An antibody Fv against a Clostridium RNA polymerase sigma factor

The target is an RNA polymerase sigma factor from Clostridium, possibly a single domain of it: MQSKFEQLYDTYYDCVYRYIFVSVKNKRNAEDIIATVFTKIFENEDKIIEVETSKNWVFHIAYNTILDFHRKNSKVIYIENFLDIRSENFGYEGIVSS

The starting Fv, with each chain numbered sequentially, is: VH: QVQLQQSDAELVKPGASVKISCKASGYNFYKSTIHWVKQKPEQGLEWIGYIPIALNKIKYNEKFKGKATLTADKSSSTAYMQLNSLTSEDSAVYFCKMSSYGYWGQGTTLTVSS VL: DIVMTQSQKFMSTSLGNRVSVTCKASQNVRKNLAWFQQKPGQSPKTLIYSATNRFSGVPDRFTGSGSGTDFTLTINNVQSEDLAEYFCQQGNNYPETFGGGTKLEIK

A model of the two together, with the target as the first chain:
């Protein structure tokens, strides 16, 4: 029924949006950033092995996209250190079934 | 309450182009993916491709590259399909379909006649 | 391309009977298979997704089974409104492909 991209998109869209919104606190910017994140994933769909094991990859792309956004809009970048190996705690709290 | 509303039937001459619209209505459909399907009376269904509305990025069936161009306007939750260089082989009913959740548009009949 | 084969193009049955529509994939499509119903002059409607899950509003007399390459749509207690064409679709591999369809007639 759904491609691996569509499965991943349905699984992670909402939690990635919330993650981005915490960092940028602007609806329009968050929408632009999430579109960039999923465009990168779409262009790399062949690298998806299992949707359930792709969380770290998805959030790594989101983190780097947020960095790029801040770099383009400011010389000063504030980076929260919860995208590392311990981002599993974010997964427990940030994952919303929908 | 999810609904896909397609534009009206078209009667066109060979060589022309047509743009068919598919508007998704309902809350949060900007994150939808829209597939396009061709149906001819004697031939079954053919998948044309899909577009995530929010991304304006496309997967095409190779058979339809150059014939079909998919676009989307995420602000209006509307997907579009343009068909170029029309011939009688393009006469068909064209459907949009939301992903795997099974909502189909009502269809747009295209008649290419000299 | 994955070829989806519905070997029965036409089937005929009586009200109340049980009928099974089959669909065979040329390659493993896991459970990434849907069943659609198309009544004459109408757009398709989804009956089953992910091989076995009924779509919202679909009567429980429609059931889907199978995985991999062999799939079955079973219609129990056939009703007069079940006069339609039934087809499968795989979405596991690009391009997504449809079966040729099975037309169900009600005597």
């Amino acid at each position: 029924m759904q491609s691996k991209f569509e499965q991943l998109y349905d699984t992670y869209y909402d939690c990635v949006y919330r993650y981005i919104f915490v960092s940028v606190k602007n609806k329009r910017n968050a929408e632009d950033i999430i579109a960039t994140v999923f465009t990168k994933i779409f262009e790399n769909e062949d690298k998806i092995i299992e949707v359930e094991t792709s969380k770290n990859w998805v959030f790594h792309i989101a983190y780097n996209t947020i960095l790029d956004f801040h770099r383009k809009n400011s010389k000063v970048i504030y980076i929260e250190n919860f995208l590392d190996i311990r981002s599993e705690n974010f997964g427990y709290e940030g994952i919303v079934s929908s | 309450q999810v609904q896909l509303q397609q534009s009206d039937a078209e009667l066109v001459k060979p060589g022309a182009s047509v743009k068919i619209s598919c508007k998704a209505s309902g809350y949060n459909f900007y994150k939808s993916t829209i597939h396009w399907v061709k149906q001819k009376p004697e031939q079954g269904l053919e998948w044309i491709g899909y577009i995530p509305i929010a991304l304006n990025k496309i997967k095409y069936n190779e058979k339809f590259k150059g014939k079909a161009t998919l676009t989307a306007d995420k602000s209006s939750s509307t997907a579009y399909m343009q068909l170029n260089s029309l011939t009688s082989e393009d006469s068909a009913v064209y459907f949009c379909k939301m992903s795997s959740y099974g909502y189909w548009g009502q269809g747009t009949t295209l008649t290419v006649s000299s | 391309d994955i070829v989806m084969t519905q070997s029965q193009k036409f089937m005929s049955t009586s009200l109340g009977n049980r009928v099974s529509v089959t669909c065979k994939a040329s390659q493993n499509v896991r459970k990434n298979l849907a069943w659609f119903q198309q009544k004459p002059g109408q757009s398709p409607k989804t009956l089953i997704y992910s091989a076995t899950n009924r779509f919202s509003g679909v009567p429980d007399r429609f059931t889907g089974s199978g995985s991999g390459t062999d799939f079955t749509l079973t219609i129990n207690n056939v009703q007069s409104e079940d006069l339609a064409e039934y087809f499968c679709q795989q979405g596991n591999n690009y391009p997504e492909t449809f079966g040729g369809g099975t037309k169900l007639e009600i005597k």

None of these binders has been made or tested, so every structure and outcome is a prediction.

Heavy I58, in CDR-H2, only grazes the target's F42. Is heavy I58->A an upgrade? Yes, a predicted upgrade, and it becomes the incumbent, our best design so far. Alanine also just grazes F42, but heavy P52 now packs on the target's Y9 and heavy K59 hydrogen-bonds to the F42 backbone, while heavy Y50 and S100 each give up some packing. Perhaps the loop settles differently.

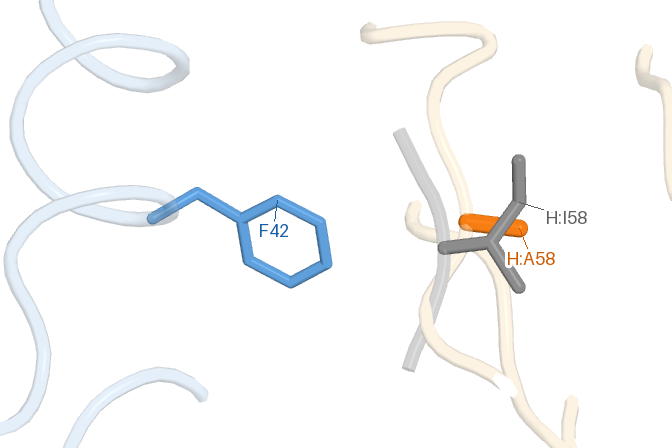
Heavy I58->A beside target F42, with the old side chain gray, the new one orange and the target blue. The close-ups each come from a single predicted structure, whose polar contacts are dashed; a bond that most other predictions lack is treated as absent in the text.

Heavy P52 lies against the target's F5, Y9 and F42, while heavy I53 has no steady contact. What should we expect from heavy P52->V with I53->P? Probably improved binding, and both carry forward. Valine meets the same aromatic rings, proline 53 stays off the target, and heavy Y30 trades packing on target Y13 for a backbone hydrogen bond to Y9. Moving the proline may reshape the loop, though neither mutation can take sole credit.

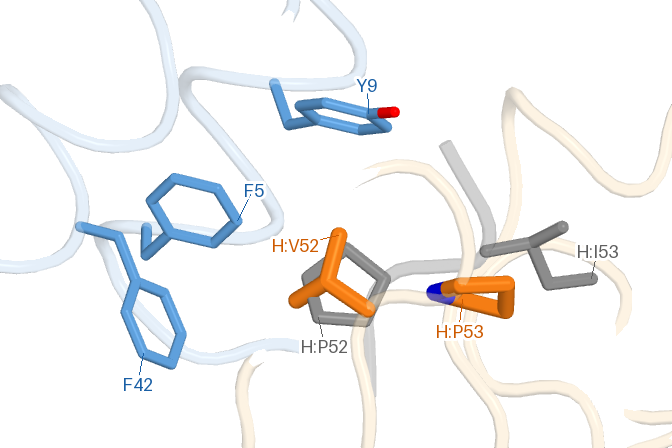
Heavy P52->V and I53->P with target F5, Y9 and F42.

Heavy Y30 has that backbone bond, V52 sits among the rings, and S99 hydrogen-bonds to the target's E6. Heavy Y30->N, V52->T and S99->E: keep, cut, or indifferent? Cut; predicted binding worsens sharply. Asparagine preserves the backbone bond, but threonine loses F42, and glutamate, though bonded to target Q2, lies near target D10. A hydroxyl in a greasy patch and repulsion between acids are both plausible costs.

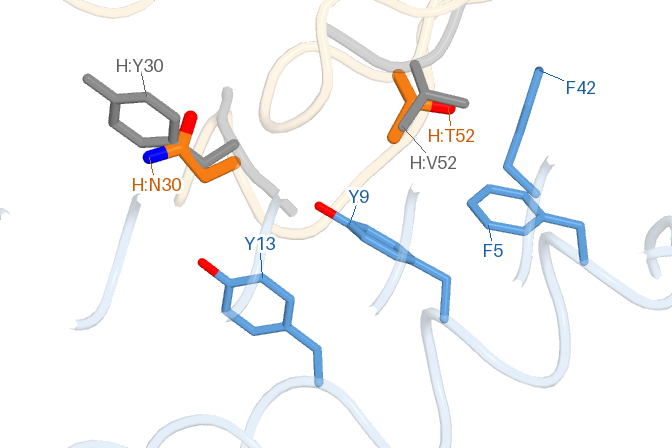
Heavy V52->T and Y30->N with target F5, Y9, Y13 and F42.

Light N53, in CDR-L2, makes no lasting contact with the target. Does light N53->T do anything to binding at all? Not really, it is predicted to be neutral, and the incumbent stays. Threonine makes no lasting contact either, which likely explains it.

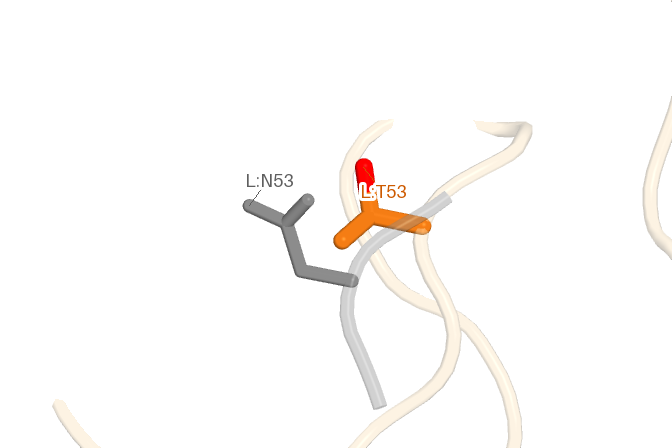
Light N53->T, with no target residue close enough to draw.

Heavy A58 brushes the target's F42. Is heavy A58->I an upgrade? No, the prediction is more of a sidegrade, so alanine stays. Isoleucine brushes F42 too, while heavy L55 gains packing on target F5 and heavy K57 a salt bridge to target E43. Alanine's earlier advantage may depend on the surrounding loop, which has since changed.

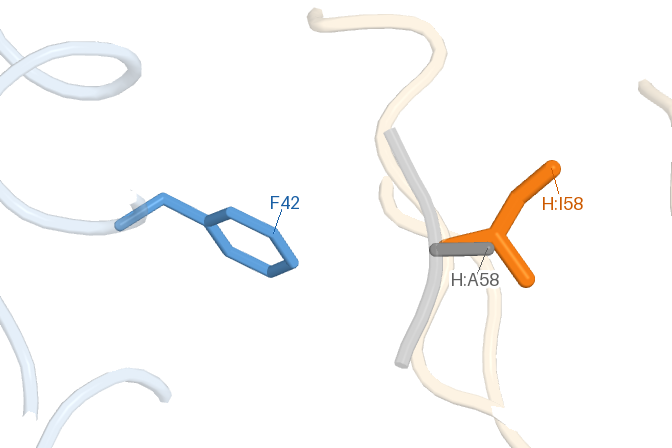
Heavy A58->I beside target F42.

Heavy V52 rests on the aromatic patch, heavy A54 skims the target's Y9 and A35, and heavy S100 skims its Q2. What is the expected outcome of heavy V52->P, A54->Y and S100->T? Probably much diminished binding, so the incumbent stands. The variant has no reliable pose from which to read contacts. Tyrosine could be too bulky, or adjacent prolines could distort the loop, but these are guesses.

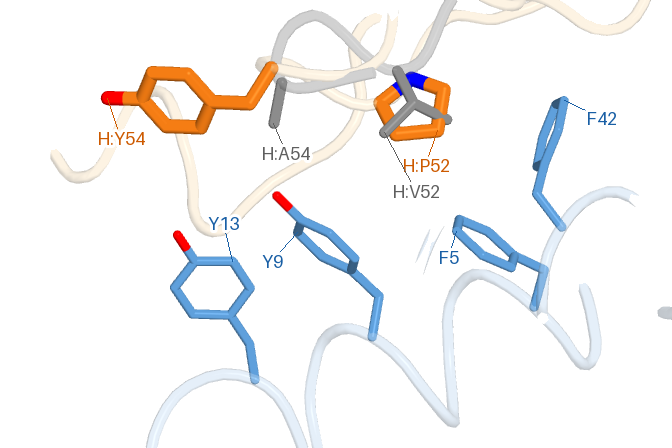
Heavy V52->P and A54->Y with target F5, Y9, Y13 and F42.

Heavy K31 packs on the target's Y13 and forms a salt bridge with D14. Heavy L55 covers target A35 and F38, and light G91 lightly touches target M1, Q2 and S3. What is your call on heavy K31->Y, heavy L55->A and light G91->A? Cut; modelled binding falls a long way. Tyrosine packs on Y13 and D14 but offers only a hydrogen bond in place of the salt bridge. Alanine 55 loses F38 and hardly reaches A35, while alanine 91 packs on Q2. The lost charge pair and hydrophobic cover probably outweigh the gains.

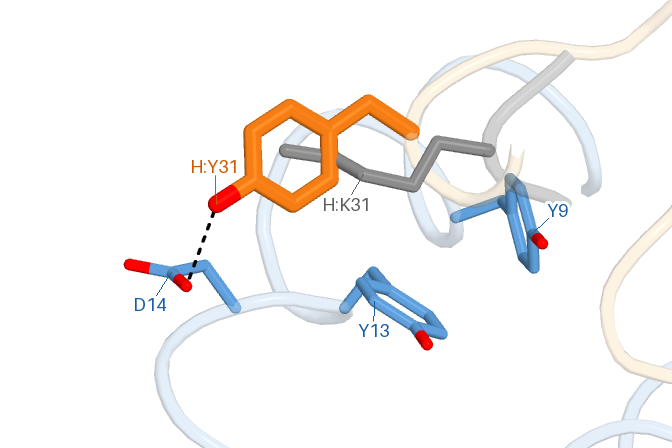
Heavy K31->Y with target Y9, Y13 and D14.

Heavy N28 has no steady contact, heavy Y30 bonds to target Y9 through its backbone, and light E96 sits near the target's E6, acid against acid. Do heavy N28->D, heavy Y30->F and light E96->H change binding? Yes, they are predicted to strengthen it, giving a new incumbent. Aspartate stays off the target, phenylalanine keeps the backbone bond and packs on target E31, and histidine grazes S3 and E6. Relief of charge repulsion is an appealing explanation, although the new packing may contribute.

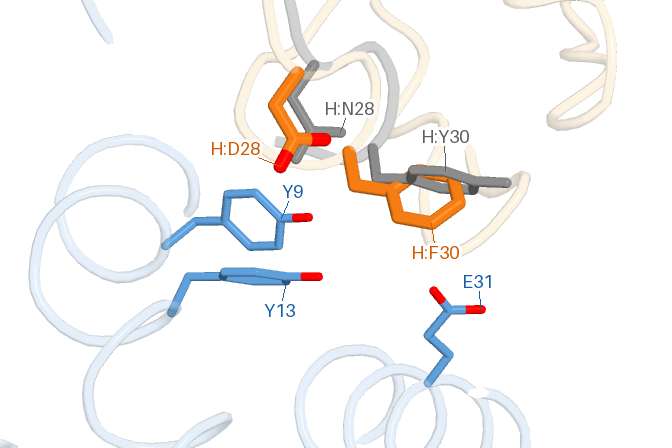
Heavy Y30->F and N28->D with target Y9, Y13 and E31.

Heavy T33 hydrogen-bonds to and packs on the target's E6. Heavy Y50 bonds to target S3 and lies on E6 and F42, while heavy K59 lies on F42 and pairs with target E45. Are heavy T33->D, Y50->A and K59->Q an upgrade? No, a large predicted downgrade, and we drop them. No dependable pose emerges. Plausibly it is too much to put an acid beside E6 while removing both a ring and a salt bridge.

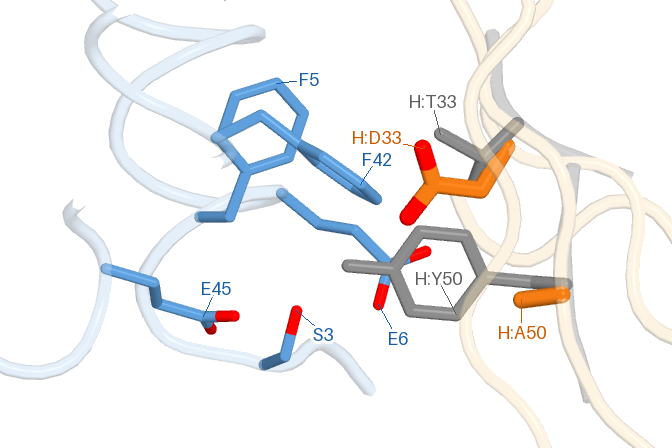
Heavy T33->D and Y50->A, laid onto the earlier design's pose, with target S3, F5, E6, F42 and E45.

Heavy F30 touches target Y9 and E31, heavy V52 the three rings, and light H96 the fringe of S3 and E6. What should we expect from heavy F30->Y, heavy V52->P and light H96->E? Probably far weaker binding, so the incumbent holds. Tyrosine packs on Y13 instead of E31, proline meets the same rings, and glutamate again lies near E6. That repulsion is a suspect, as is proline 52 beside proline 53, a pairing found in both rejected V52->P variants.

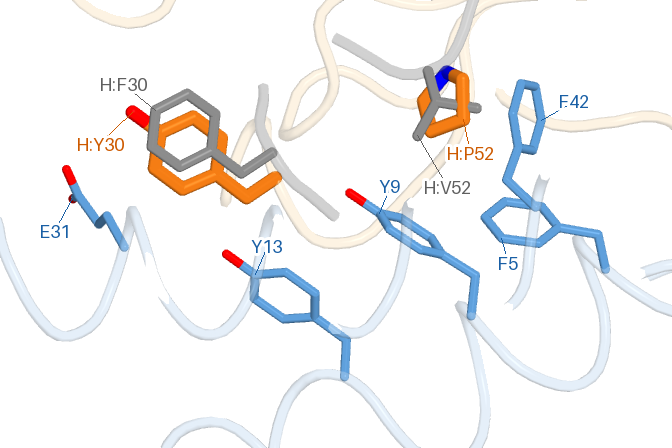
Heavy V52->P and F30->Y with target F5, Y9, Y13, E31 and F42.

Heavy K31 engages the target's Y13 and D14, heavy A54 scarcely reaches Y9 and A35, and light G91 skims the target's first residues. Heavy K31->R, heavy A54->L and light G91->S: keep or cut? Keep; predicted binding improves, and this is the new incumbent. Arginine preserves the packing and salt bridge, while leucine packs on target Y9, I34 and A35, apparently filling spare hydrophobic space. Serine only grazes S3, but light R30 now hydrogen-bonds to target Q2 and light N92 pairs backbones with S3, as bonds from heavy Y50 and light N32 disappear.

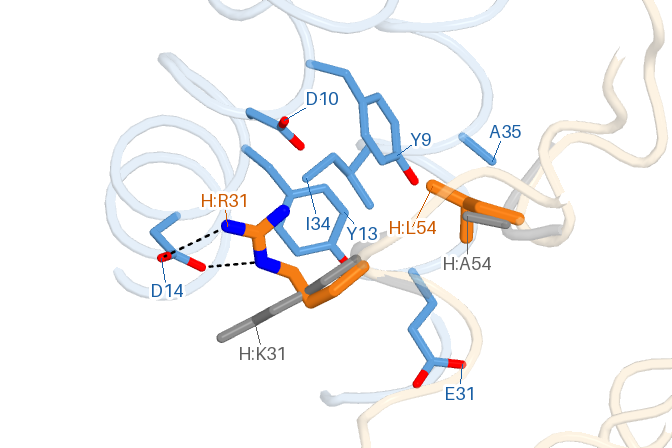
Heavy K31->R and A54->L with target Y9, D10, Y13, D14, E31, I34 and A35.

Heavy S32 brushes target Y9, heavy T33 bonds to and packs on E6, and light N92 has that backbone bond to S3. Do heavy S32->D, heavy T33->S and light N92->R affect binding? Yes, they weaken it in the prediction and are dropped. Aspartate still brushes Y9, and serine keeps the E6 bond without the packing. Arginine loses the S3 bond and approaches the target's positive K4. The light chain's loosened hold on the target's N-terminus may outweigh new hydrogen bonds from heavy Y50 and S99.

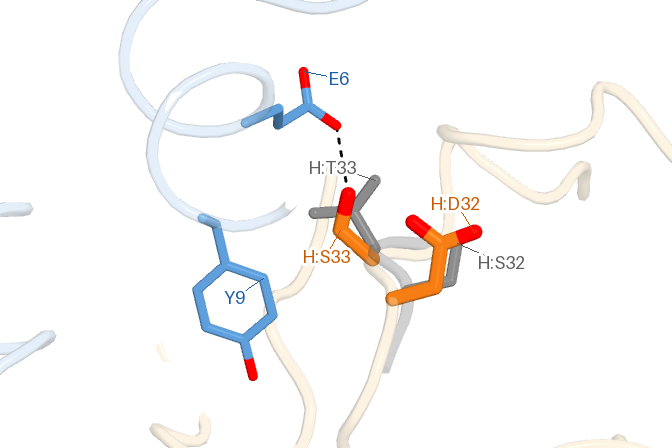
Heavy T33->S and S32->D with target E6 and Y9.

Heavy Y50 lies on the target's E6 and F42, and heavy Y101 just reaches D10. Is heavy Y50->S with Y101->S an upgrade? No, a steep computed downgrade, so both tyrosines stay. Neither serine holds a contact, the pose shifts, and heavy L54 loses target I34. Despite new hydrogen bonds elsewhere, the interface seems to miss a supporting ring, more likely the better-packed Y50.

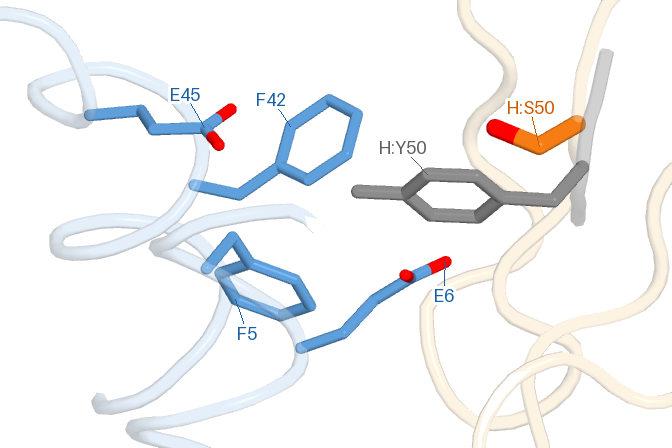
Heavy Y50->S with target F5, E6, F42 and E45.

Heavy L55 now packs on the target's A35, F38, T39 and F42, while heavy A58 grazes F42 and heavy S100 grazes E6. What is the expected outcome of heavy L55->D, A58->G and S100->G? Probably greatly diminished binding, leaving the incumbent in place. Aspartate hydrogen-bonds to T39 but gives up the packing, and the glycines make only glancing contact. The pose shifts and light-chain contacts with Q2 and S3 vanish. A charge likely suits this hydrophobic surface poorly, and glycines may loosen the loops.

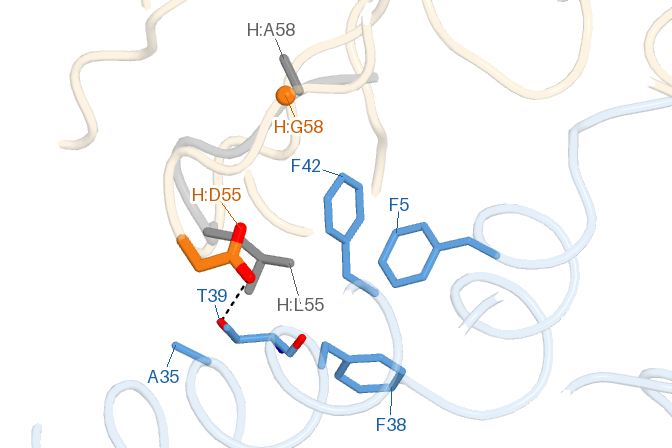
Heavy L55->D and A58->G with target F5, A35, F38, T39 and F42.

Heavy L54 packs on the target's Y9, I34 and A35. Your call on heavy L54->A? Cut; predicted binding worsens. Alanine loses I34 and hardly reaches the other two, heavy L55 and K57 leave target T39, and light R30 releases Q2. Because this mutation comes alone, it shows that leucine contributes, probably by filling that hydrophobic space.

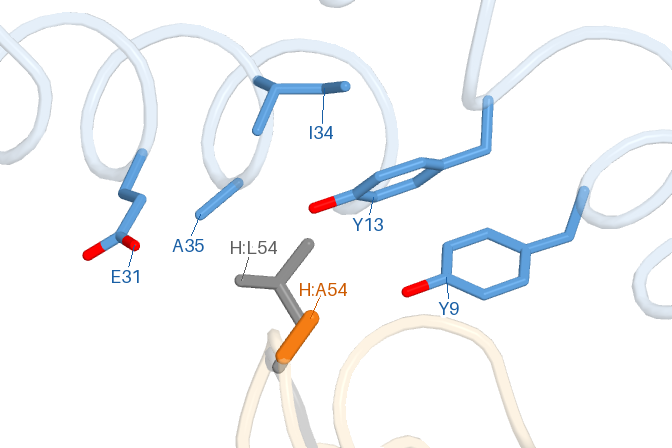
Heavy L54->A with target Y9, Y13, E31, I34 and A35.

The best design overall carries heavy N28->D, Y30->F, K31->R, P52->V, I53->P, A54->L and I58->A, with light G91->S and E96->H. It has a confident modelled interface and is predicted to bind far better than the start: VH: QVQLQQSDAELVKPGASVKISCKASGYDFFRSTIHWVKQKPEQGLEWIGYIVPLLNKAKYNEKFKGKATLTADKSSSTAYMQLNSLTSEDSAVYFCKMSSYGYWGQGTTLTVSS VL: DIVMTQSQKFMSTSLGNRVSVTCKASQNVRKNLAWFQQKPGQSPKTLIYSATNRFSGVPDRFTGSGSGTDFTLTINNVQSEDLAEYFCQQSNNYPHTFGGGTKLEIK

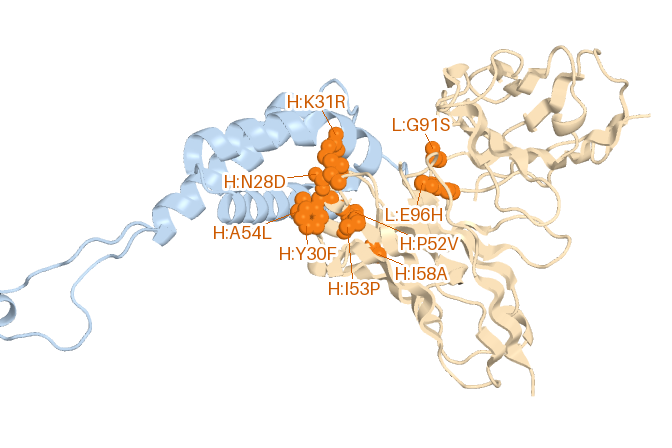
The final complex, with the target pale blue, the binder pale orange and side chains that differ from the start as orange spheres.

So what does this target want? The predictions favor hydrophobic cover over its helical face at F5, Y9, I34, A35, F38 and F42, supplied by an aromatic at heavy 50, valine at 52 alongside proline at 53, and leucines at 54 and 55. Only leucine 54 among these is tested alone.

Around that core, they favor positive side chains at heavy 31 and 59 for the target's D14 and E45, hydrogen-bond donors at heavy 33 and 35 for E6, and phenylalanine at heavy 30 against E31. Light R30, N92, N93, Y94 and H96 hold the target's N-terminal residues, largely through hydrogen bonds. The predictions disfavor shrinking the core side chains or making them polar, adjacent prolines at heavy 52 and 53, acids near the target's E6 or D10, and a positive charge near its K4.